# Nanobody replacements against redox-active disulfide protein 2

The target is bacterial redox-active disulfide protein 2.

Target sequence: MVRKKKEQGIKILGSGCSKCLALEKSAREALAELNVEENIDYITDFSQIASYGVMSTPALVVNRKVVSYGKVLNKDEVKELLEQNGIN

Starting nanobody, numbered sequentially like the target: QVQLQESGGGLVQAGGSLRLSCAASGNTSSINAMGWYRQAPGKEREFVAGIDRGGGTLYADSVKGRFTISRDNAKNTVYLQMNSLKPEDTAVYYCAVYLLDPEYGGVSEIYWGQGTQVTVSS

Modelled complex:
């Protein structure tokens, strides 16, 4: 199976607010628990954020799919979303 | 498959107001979010404001507090209320409509309007 690499991985959409940083922390902890080496791309450009069709930040993107928006997830919630979307 | 009709542009003095409208028609069931971009002469097109299906809004820093985006889901129409206009707001304003990607659940395509000129004189 082959996917385009530019669209794989984990992205956080948001401009560095406290909720955005909390989501990033949860995502890094979830990756550590899964023992997964995956970069988190932090998307702050408004045009790029808007291109995902989500205006409620922070948002979590896994392999091009917006899996959460407008809220902060804890580590276990992110871990579940990662596993459901093929990050394990 | 989506057609966009923009209106409301024009010439206004600094400090004035304009309201832009953009009505979407055609295959509108896949519309996720709607928004506005602008392009001034010699500059790249930049995001201005967006509104998602649930009513969440995002504004560029340069327009926060002066512009208000809203949508009427029954009419598939997005509005941009522009107050306290400055000469720096002069640009062609483009409506944007974001469709869902059925394979990944994100946005598959962005449809653009033809643009409406906004000119703010000093």
């Amino acid at each position: 199976m082959v996917r385009k690499k530019k669209e794989q991985g984990i992205k956080i959409l948001g401009s560095g607010c406290s909720k955005c940083l909390a989501l990033e922390k949860s995502a890094r902890e979830a990756l550590a628990e899964l023992n997964v080496e995956e970069n988190i791309d932090y998307i702050t450009d408004f045009s790029q954020i808007a291109s995902y069709g989500v205006m409620s930040t922070p948002a979590l993107v896994v392999n091009r799919k917006v899996v959460s928006y407008g809220k902060v997830l804890n580590k276990d919630e992110v871990k579940e979303l990662l596993e459901q979307n093929g990050i394990n | 498959q989506v057609q966009l009709q923009e209106s409301g542009g024009g010439l206004v003095q600094a400090g004035g107001s304009l309201r832009l409208s953009c009505a979407a028609s055609g295959n509108t069931s896949s519309i996720n979010a709607m928004g506005w971009y602008r392009q001034a002469p010699g500059k790249e097109r930049e995001f201005v404001a967006g509104i998602d299906r649930g009513g969440g809004t995002l504004y560029a820093d340069s327009v926060k507090g002066r512009f208000t985006i809203s949508r009427d889901n029954a009419k598939n129409t997005v509005y941009l209320q522009m107050n306290s206009l400055k000469p720096e707001d002069t640009a062609v304003y483009y409506c944007a409509v974001y469709l869902l990607d059925p394979e990944y659940g994100g946005v598959s395509e962005i449809y653009w309007g033809q643009g409406t000129q906004v000119t703010v004189s000093s």

None of these binders was made or assayed, so all structures and binding effects are predictions.

## Candidate 1: I51F, Y98F

In the starting design, the first reference, CDR2's I51 grazed target M55, while CDR3's Y98 lay against target A50, S51, G53 and M55. The candidate underperformed in silico and had no reliable pose. Either extra bulk at 51 or the missing hydroxyl at 98 could have been responsible.

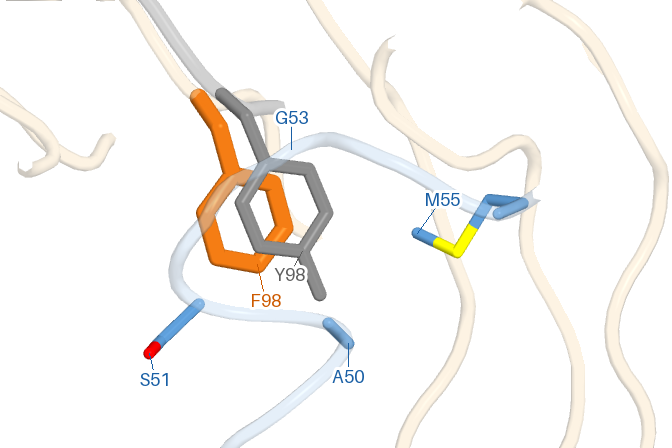
Y98F overlaid on the reference pose near target A50, S51, G53 and M55, with the old side chain gray, the new orange and target residues blue. The close-ups each come from a single predicted structure, whose polar contacts are dashed; the text goes by what most predictions agree on, which may be fewer bonds.

## Candidate 2: A33V, G106Y

CDR1's A33 touched target G53, and CDR3's G106 just reached target R64. The pair gave a predicted gain and became the reference.

V33 contacted target A50, G53, V54 and M55, and Y106 leaned on R64. The pose shifted, giving framework Y37 a hydrogen bond to target S47 while a few other contacts lapsed. Valine plausibly filled this largely nonpolar patch better, though tyrosine may have helped too.

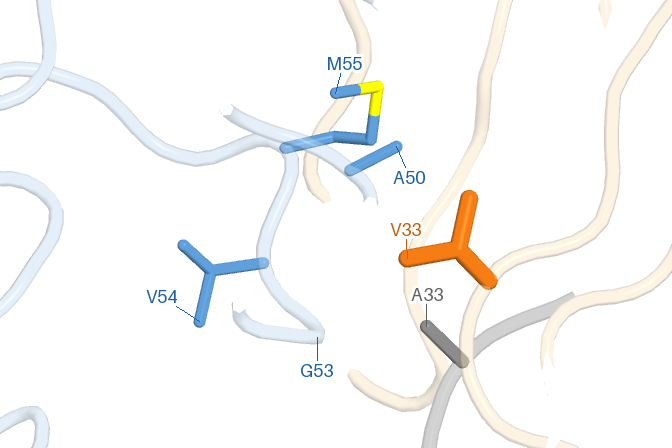
A33V beside target A50, G53, V54 and M55.

## Candidate 3: G50N, G56L

Both CDR2 glycines skimmed target M55, and G56 also skimmed target S56. A large predicted loss followed, with no dependable pose. Side chains here may have crowded the target or strained the loop.

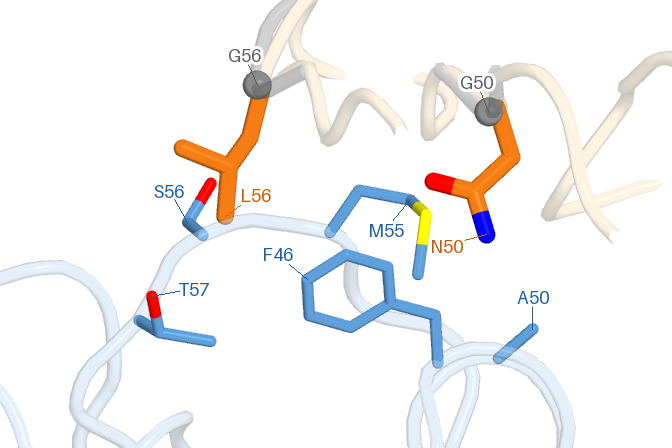
G50N and G56L overlaid on the reference pose near target M55 and S56.

## Candidate 4: Y59W, Y98S

Binder Y59 lay at the edge of target F46, and Y98 covered target A50 and S51. This candidate badly underperformed in silico and could not be placed confidently. Serine probably left that helix surface uncovered, although tryptophan may have added to the cost.

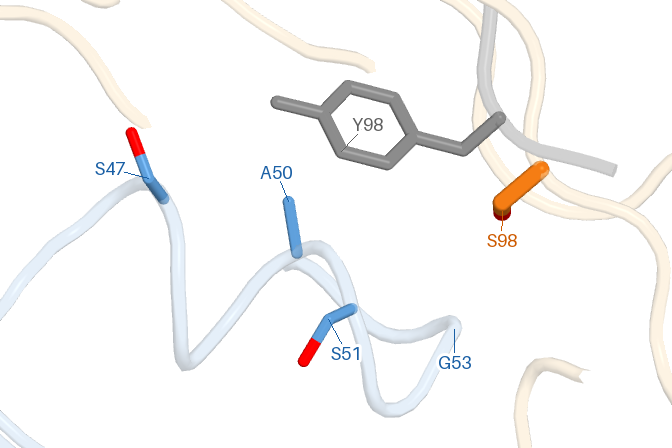
Y98S near target A50 and S51.

## Candidate 5: N32E, Y59R, L99V

CDR1's N32 rested on target G53, Y59 grazed target F46, and CDR3's L99 had no consistent partner. Predicted binding was essentially unchanged, so the reference stayed. Each new residue repeated its predecessor's contact pattern, which fit the flat result.

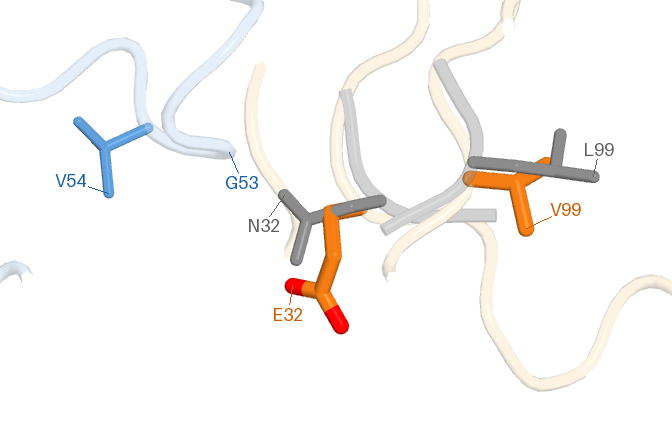
N32E and L99V, with target G53 and V54.

## Candidate 6: Y106R, E109D

In CDR3, Y106 leaned on target R64, while E109 made no lasting contact. The result was a predicted loss.

R106 formed a salt bridge with target E7 and touched target Y52, and D109 remained unengaged. However, binder F47 lost its contact with target M55, and binder T57 lost its backbone hydrogen bond to that residue. The new charge pair apparently did not compensate.

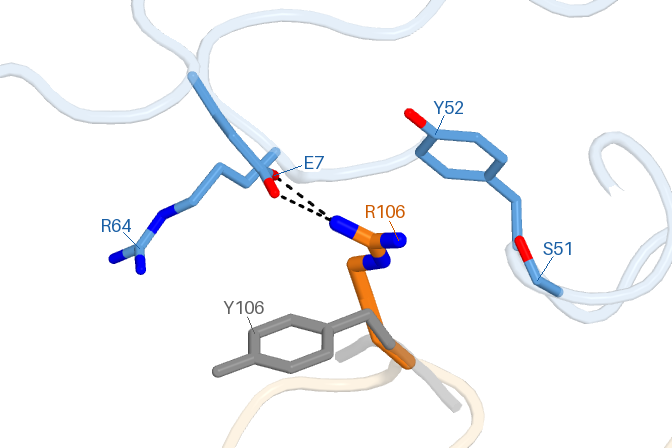
Y106R with target E7, Y52 and R64.

## Candidate 7: N32E, Y104E, E109Y

Binder N32 sat against target G53, CDR3's Y104 brushed target R64, and E109 had no regular partner. The candidate outperformed the reference in silico and replaced it.

E32 only grazed G53, neither E104 nor Y109 held a contact, and binder V107 lost a backbone hydrogen bond to target S51. These contacts did not explain the gain.

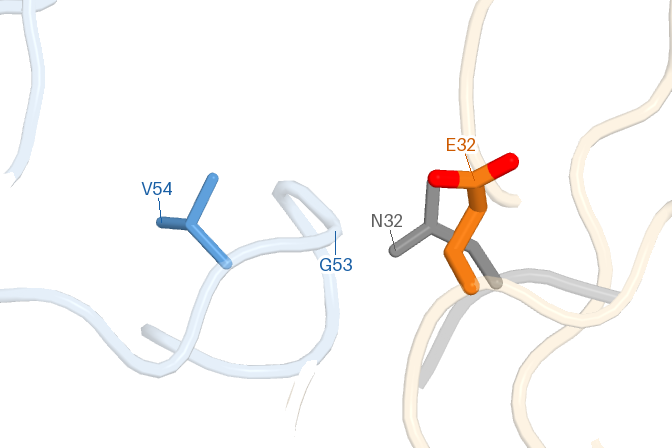
N32E near target G53 and V54.

## Candidate 8: Y59R, L100I

Binder Y59 skimmed target F46, and CDR3's L100 had no stable hold on the target. A predicted gain made this the new reference.

R59 stayed peripheral, but I100 settled against target G53. Isoleucine branches close to the backbone, which may have suited the flat surface a glycine offers. Neither replacement was tried alone.

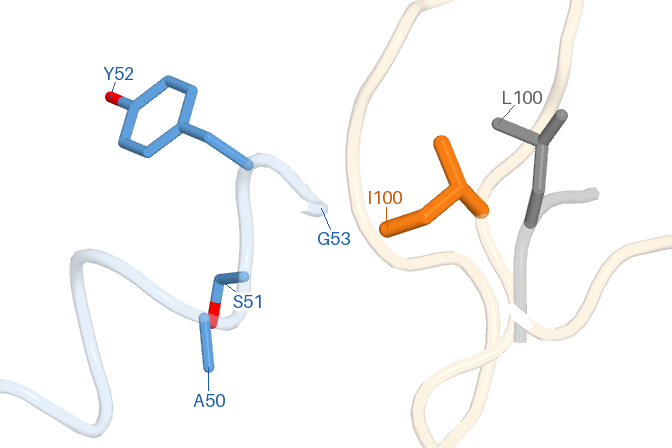
L100I beside target G53.

## Candidate 9: D52N, G56N, G105L

CDR2's D52 lay against target V54 and M55, hydrogen bonding to the M55 and S56 backbone and the S56 side chain. Binder G56 grazed M55 and S56, and G105 grazed target Y52 and R64.

The predicted loss was large, and no trustworthy pose emerged. Asparagine swaps an accepting oxygen for a donor group, which could have broken that network, but both glycines changed as well.

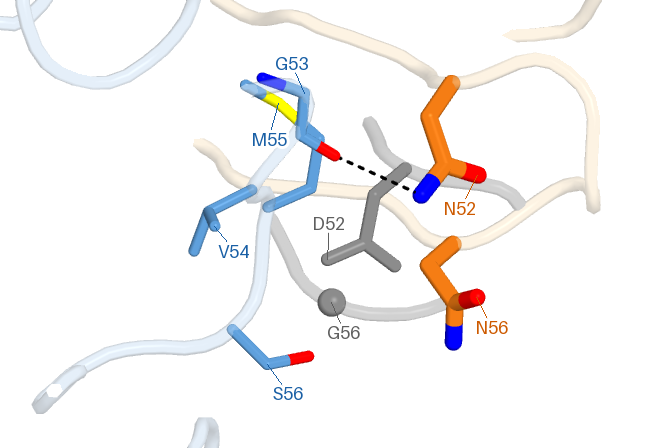
D52N and G56N near target V54, M55 and S56.

## Candidate 10: L58M, Y98T

CDR2's L58 nestled among target F46, I49, M55 and T57, while Y98 covered target A50 and S51. The pair fell far short in silico. M58 kept leucine's partners, but T98 reached only S51, suggesting that threonine was too short to replace the ring.

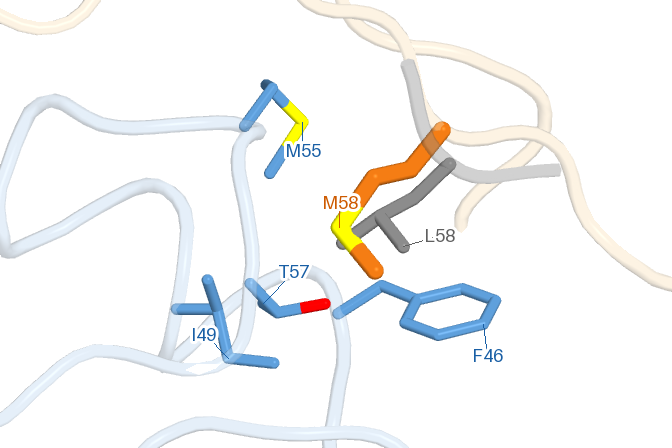
L58M among target F46, I49, M55 and T57.

## Candidate 11: T57I, E104L

CDR2's T57 shared a backbone hydrogen bond with target M55, and E104 now brushed target R64. This candidate underperformed in silico.

I57 kept the bond, L104 still brushed R64, and binder Y106 gained a hydrogen bond to R64. Nothing in the contacts accounted for the loss, though exposing nonpolar side chains may have been costly.

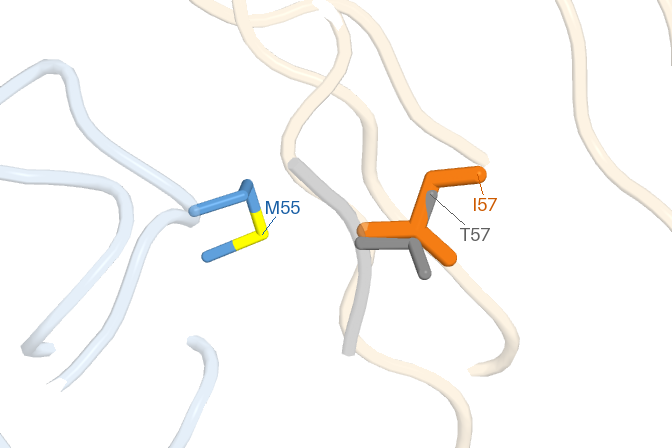
T57I beside target M55.

## Candidate 12: V33Q, G50S, E104I

Binder V33 fitted against target A50, G53, V54 and M55, while G50 and E104 lightly touched target M55 and R64, respectively. The trio brought a large predicted loss and an unresolved pose. Long, polar glutamine seemed a poor match for valine's patch, but its share was uncertain.

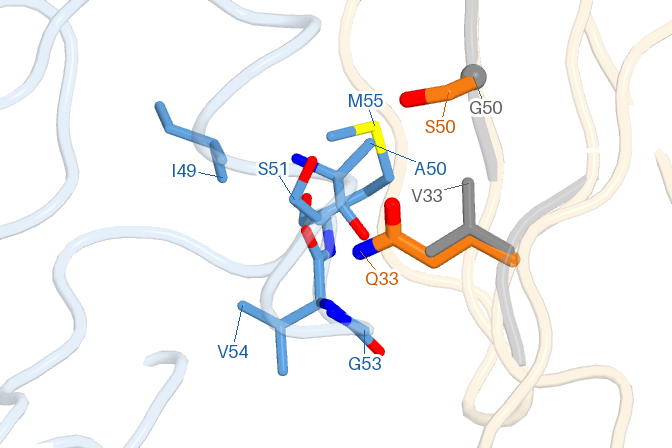
V33Q and G50S overlaid on the reference pose near target A50, G53, V54 and M55.

## Candidate 13: G50S, D52W, E104Y

Binder D52 hydrogen bonded to target M55 and S56, G50 skimmed M55, and E104 skimmed target R64. The candidate underperformed heavily in silico, with no credible pose. Bulky tryptophan cannot accept hydrogen bonds as aspartate does, making it a likely contributor.

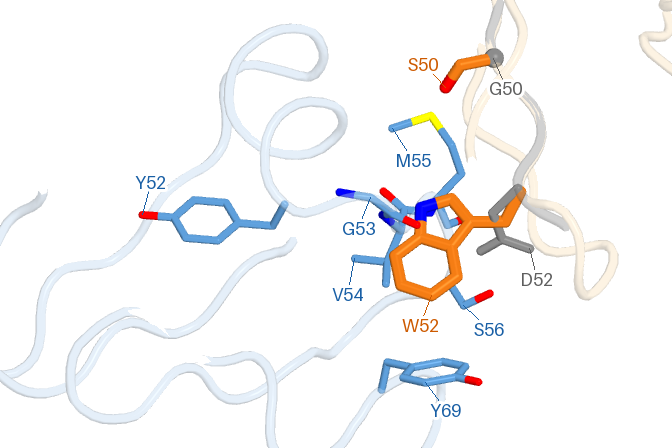
D52W and G50S overlaid on the reference pose near target V54, M55 and S56.

## Candidate 14: I51V, L58M

Binder I51 grazed target M55, and L58 contacted target F46, I49, M55 and T57. Together the replacements produced a predicted loss.

Both positions kept their partners, so the cause was unclear. The drop was smaller than for candidate 10, which shared L58M, hinting that Y98T had done additional harm there.

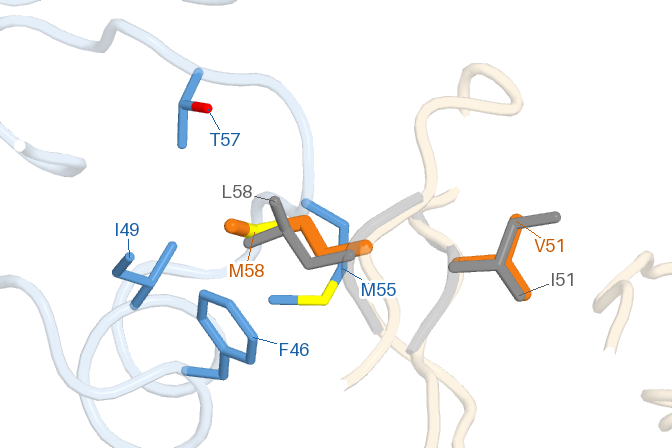
L58M and I51V, with target F46, I49, M55 and T57.

## Candidate 15: V33Y, L58D

Binder V33 met target A50 and the G53–M55 loop, while L58 met the patch around target F46 and I49. The outcome was a large predicted loss without a convincing pose. Tyrosine may have been too big, and aspartate would have put a charge against nonpolar side chains.

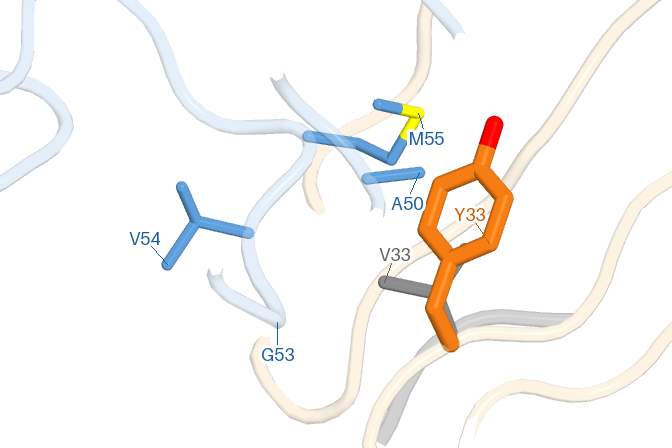
V33Y overlaid on the reference pose near target A50, G53, V54 and M55.

## Candidate 16: E32N, R59Y

These replacements restored two starting residues, at sites where E32 rested on target G53 and R59 grazed target F46. The candidate underperformed in silico by a wide margin.

N32 and Y59 made the same contacts, leaving the loss unexplained. The opposite replacements had been neutral alongside L99V in candidate 5, so their value may have depended on the surrounding sequence.

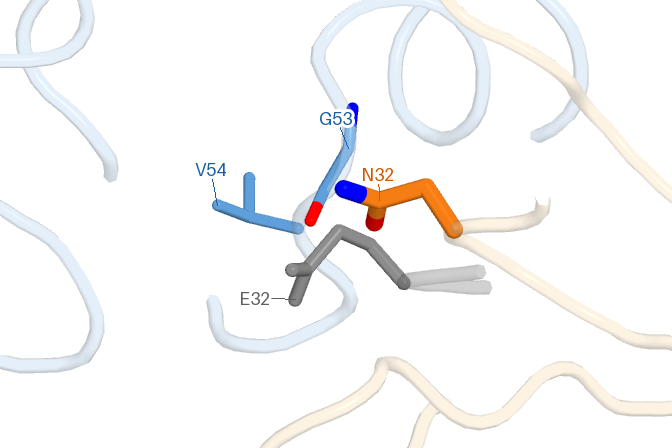
E32N near target G53 and V54.

## Candidate 17: G105Y, Y106V

Binder G105 skimmed target Y52 and R64, and Y106 by now lay against target S51 and Y52. A large predicted loss resulted.

Y105 leaned on R64, but V106 only brushed S51, Y52 and R64. Moving the ring one position along probably sacrificed useful packing, and losing glycine may have stiffened the loop.

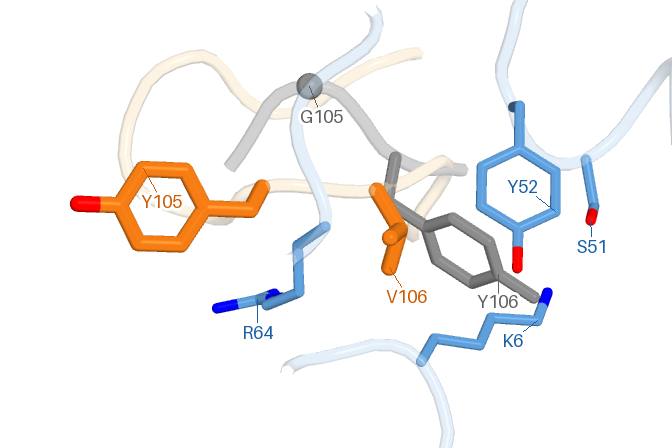
G105Y and Y106V with target S51, Y52 and R64.

## Candidate 18: E104Y, V107N

Binder E104 grazed target R64, while CDR3's V107 lay against target S51 and had regained its backbone hydrogen bond there. The pair underperformed in silico. Y104 stayed marginal, and N107 lost the bond and most of the contact, which could explain the decline.

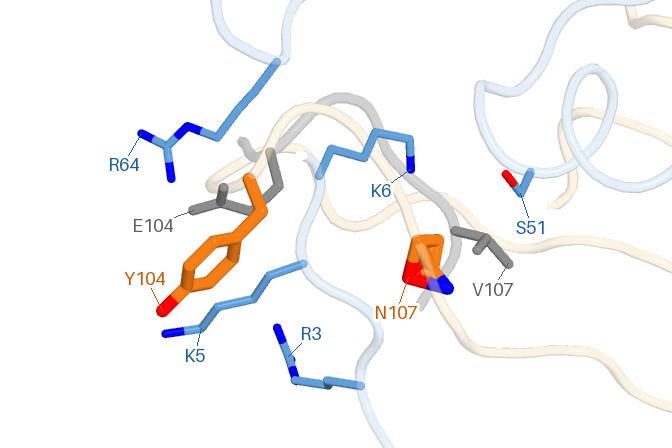
E104Y and V107N with target S51 and R64.

## Candidate 19: L58A, Y98K

Binder L58 covered target F46, I49, M55 and T57, and Y98 covered target A50 and S51. The predicted loss was large, and the pose was uncertain. Alanine likely left a gap, while flexible, charged lysine was probably a poor substitute for a ring.

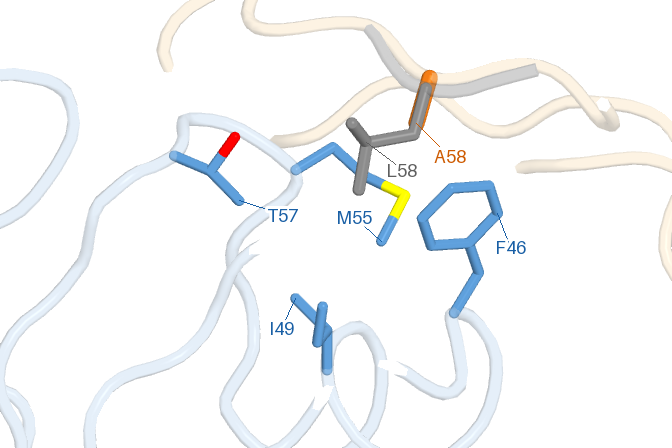
L58A overlaid on the reference pose near target F46, I49, M55 and T57.

## The best design and what this target wants

Candidate 8 was the best overall, carrying N32E, A33V, Y59R, L100I, Y104E, G106Y and E109Y. It far outperformed the starting design in silico and had a confidently modelled interface.

Final sequence: QVQLQESGGGLVQAGGSLRLSCAASGNTSSIEVMGWYRQAPGKEREFVAGIDRGGGTLRADSVKGRFTISRDNAKNTVYLQMNSLKPEDTAVYYCAVYLIDPEEGYVSYIYWGQGTQVTVSS

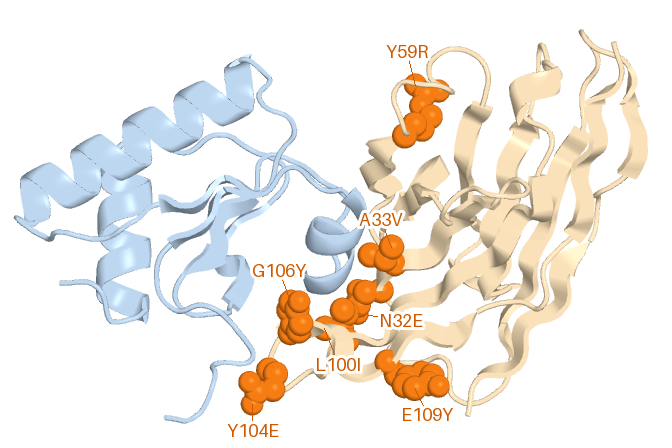
The final complex, with the target pale blue, the binder pale orange and side chains that differ from the start as orange spheres.

Because replacements always came in groups, preferences at single positions are inferences. The predictions favored surrounding target M55 and its nonpolar neighbors with a compact valine at binder position 33, an aromatic ring at 47 and leucine at 58. Binder D52 supplied hydrogen bond acceptors for the target's M55–S56 loop, supported by a backbone bond from binder T57.

Along the target helix, the models favored tyrosines at binder positions 98 and 106 and valine at 107, with binder Y37 bonding to target S47. Binder I100 and E32 covered target G53. E32 and R59 appeared worth keeping together, although their contacts did not show why.

The predictions disfavored candidates that replaced binder glycines 50, 56 or 105, removed D52 or Y98, put long or bulky residues at 33, or placed a small or charged residue at 58. New polar contacts to target E7 or R64 were not enough to yield a predicted gain.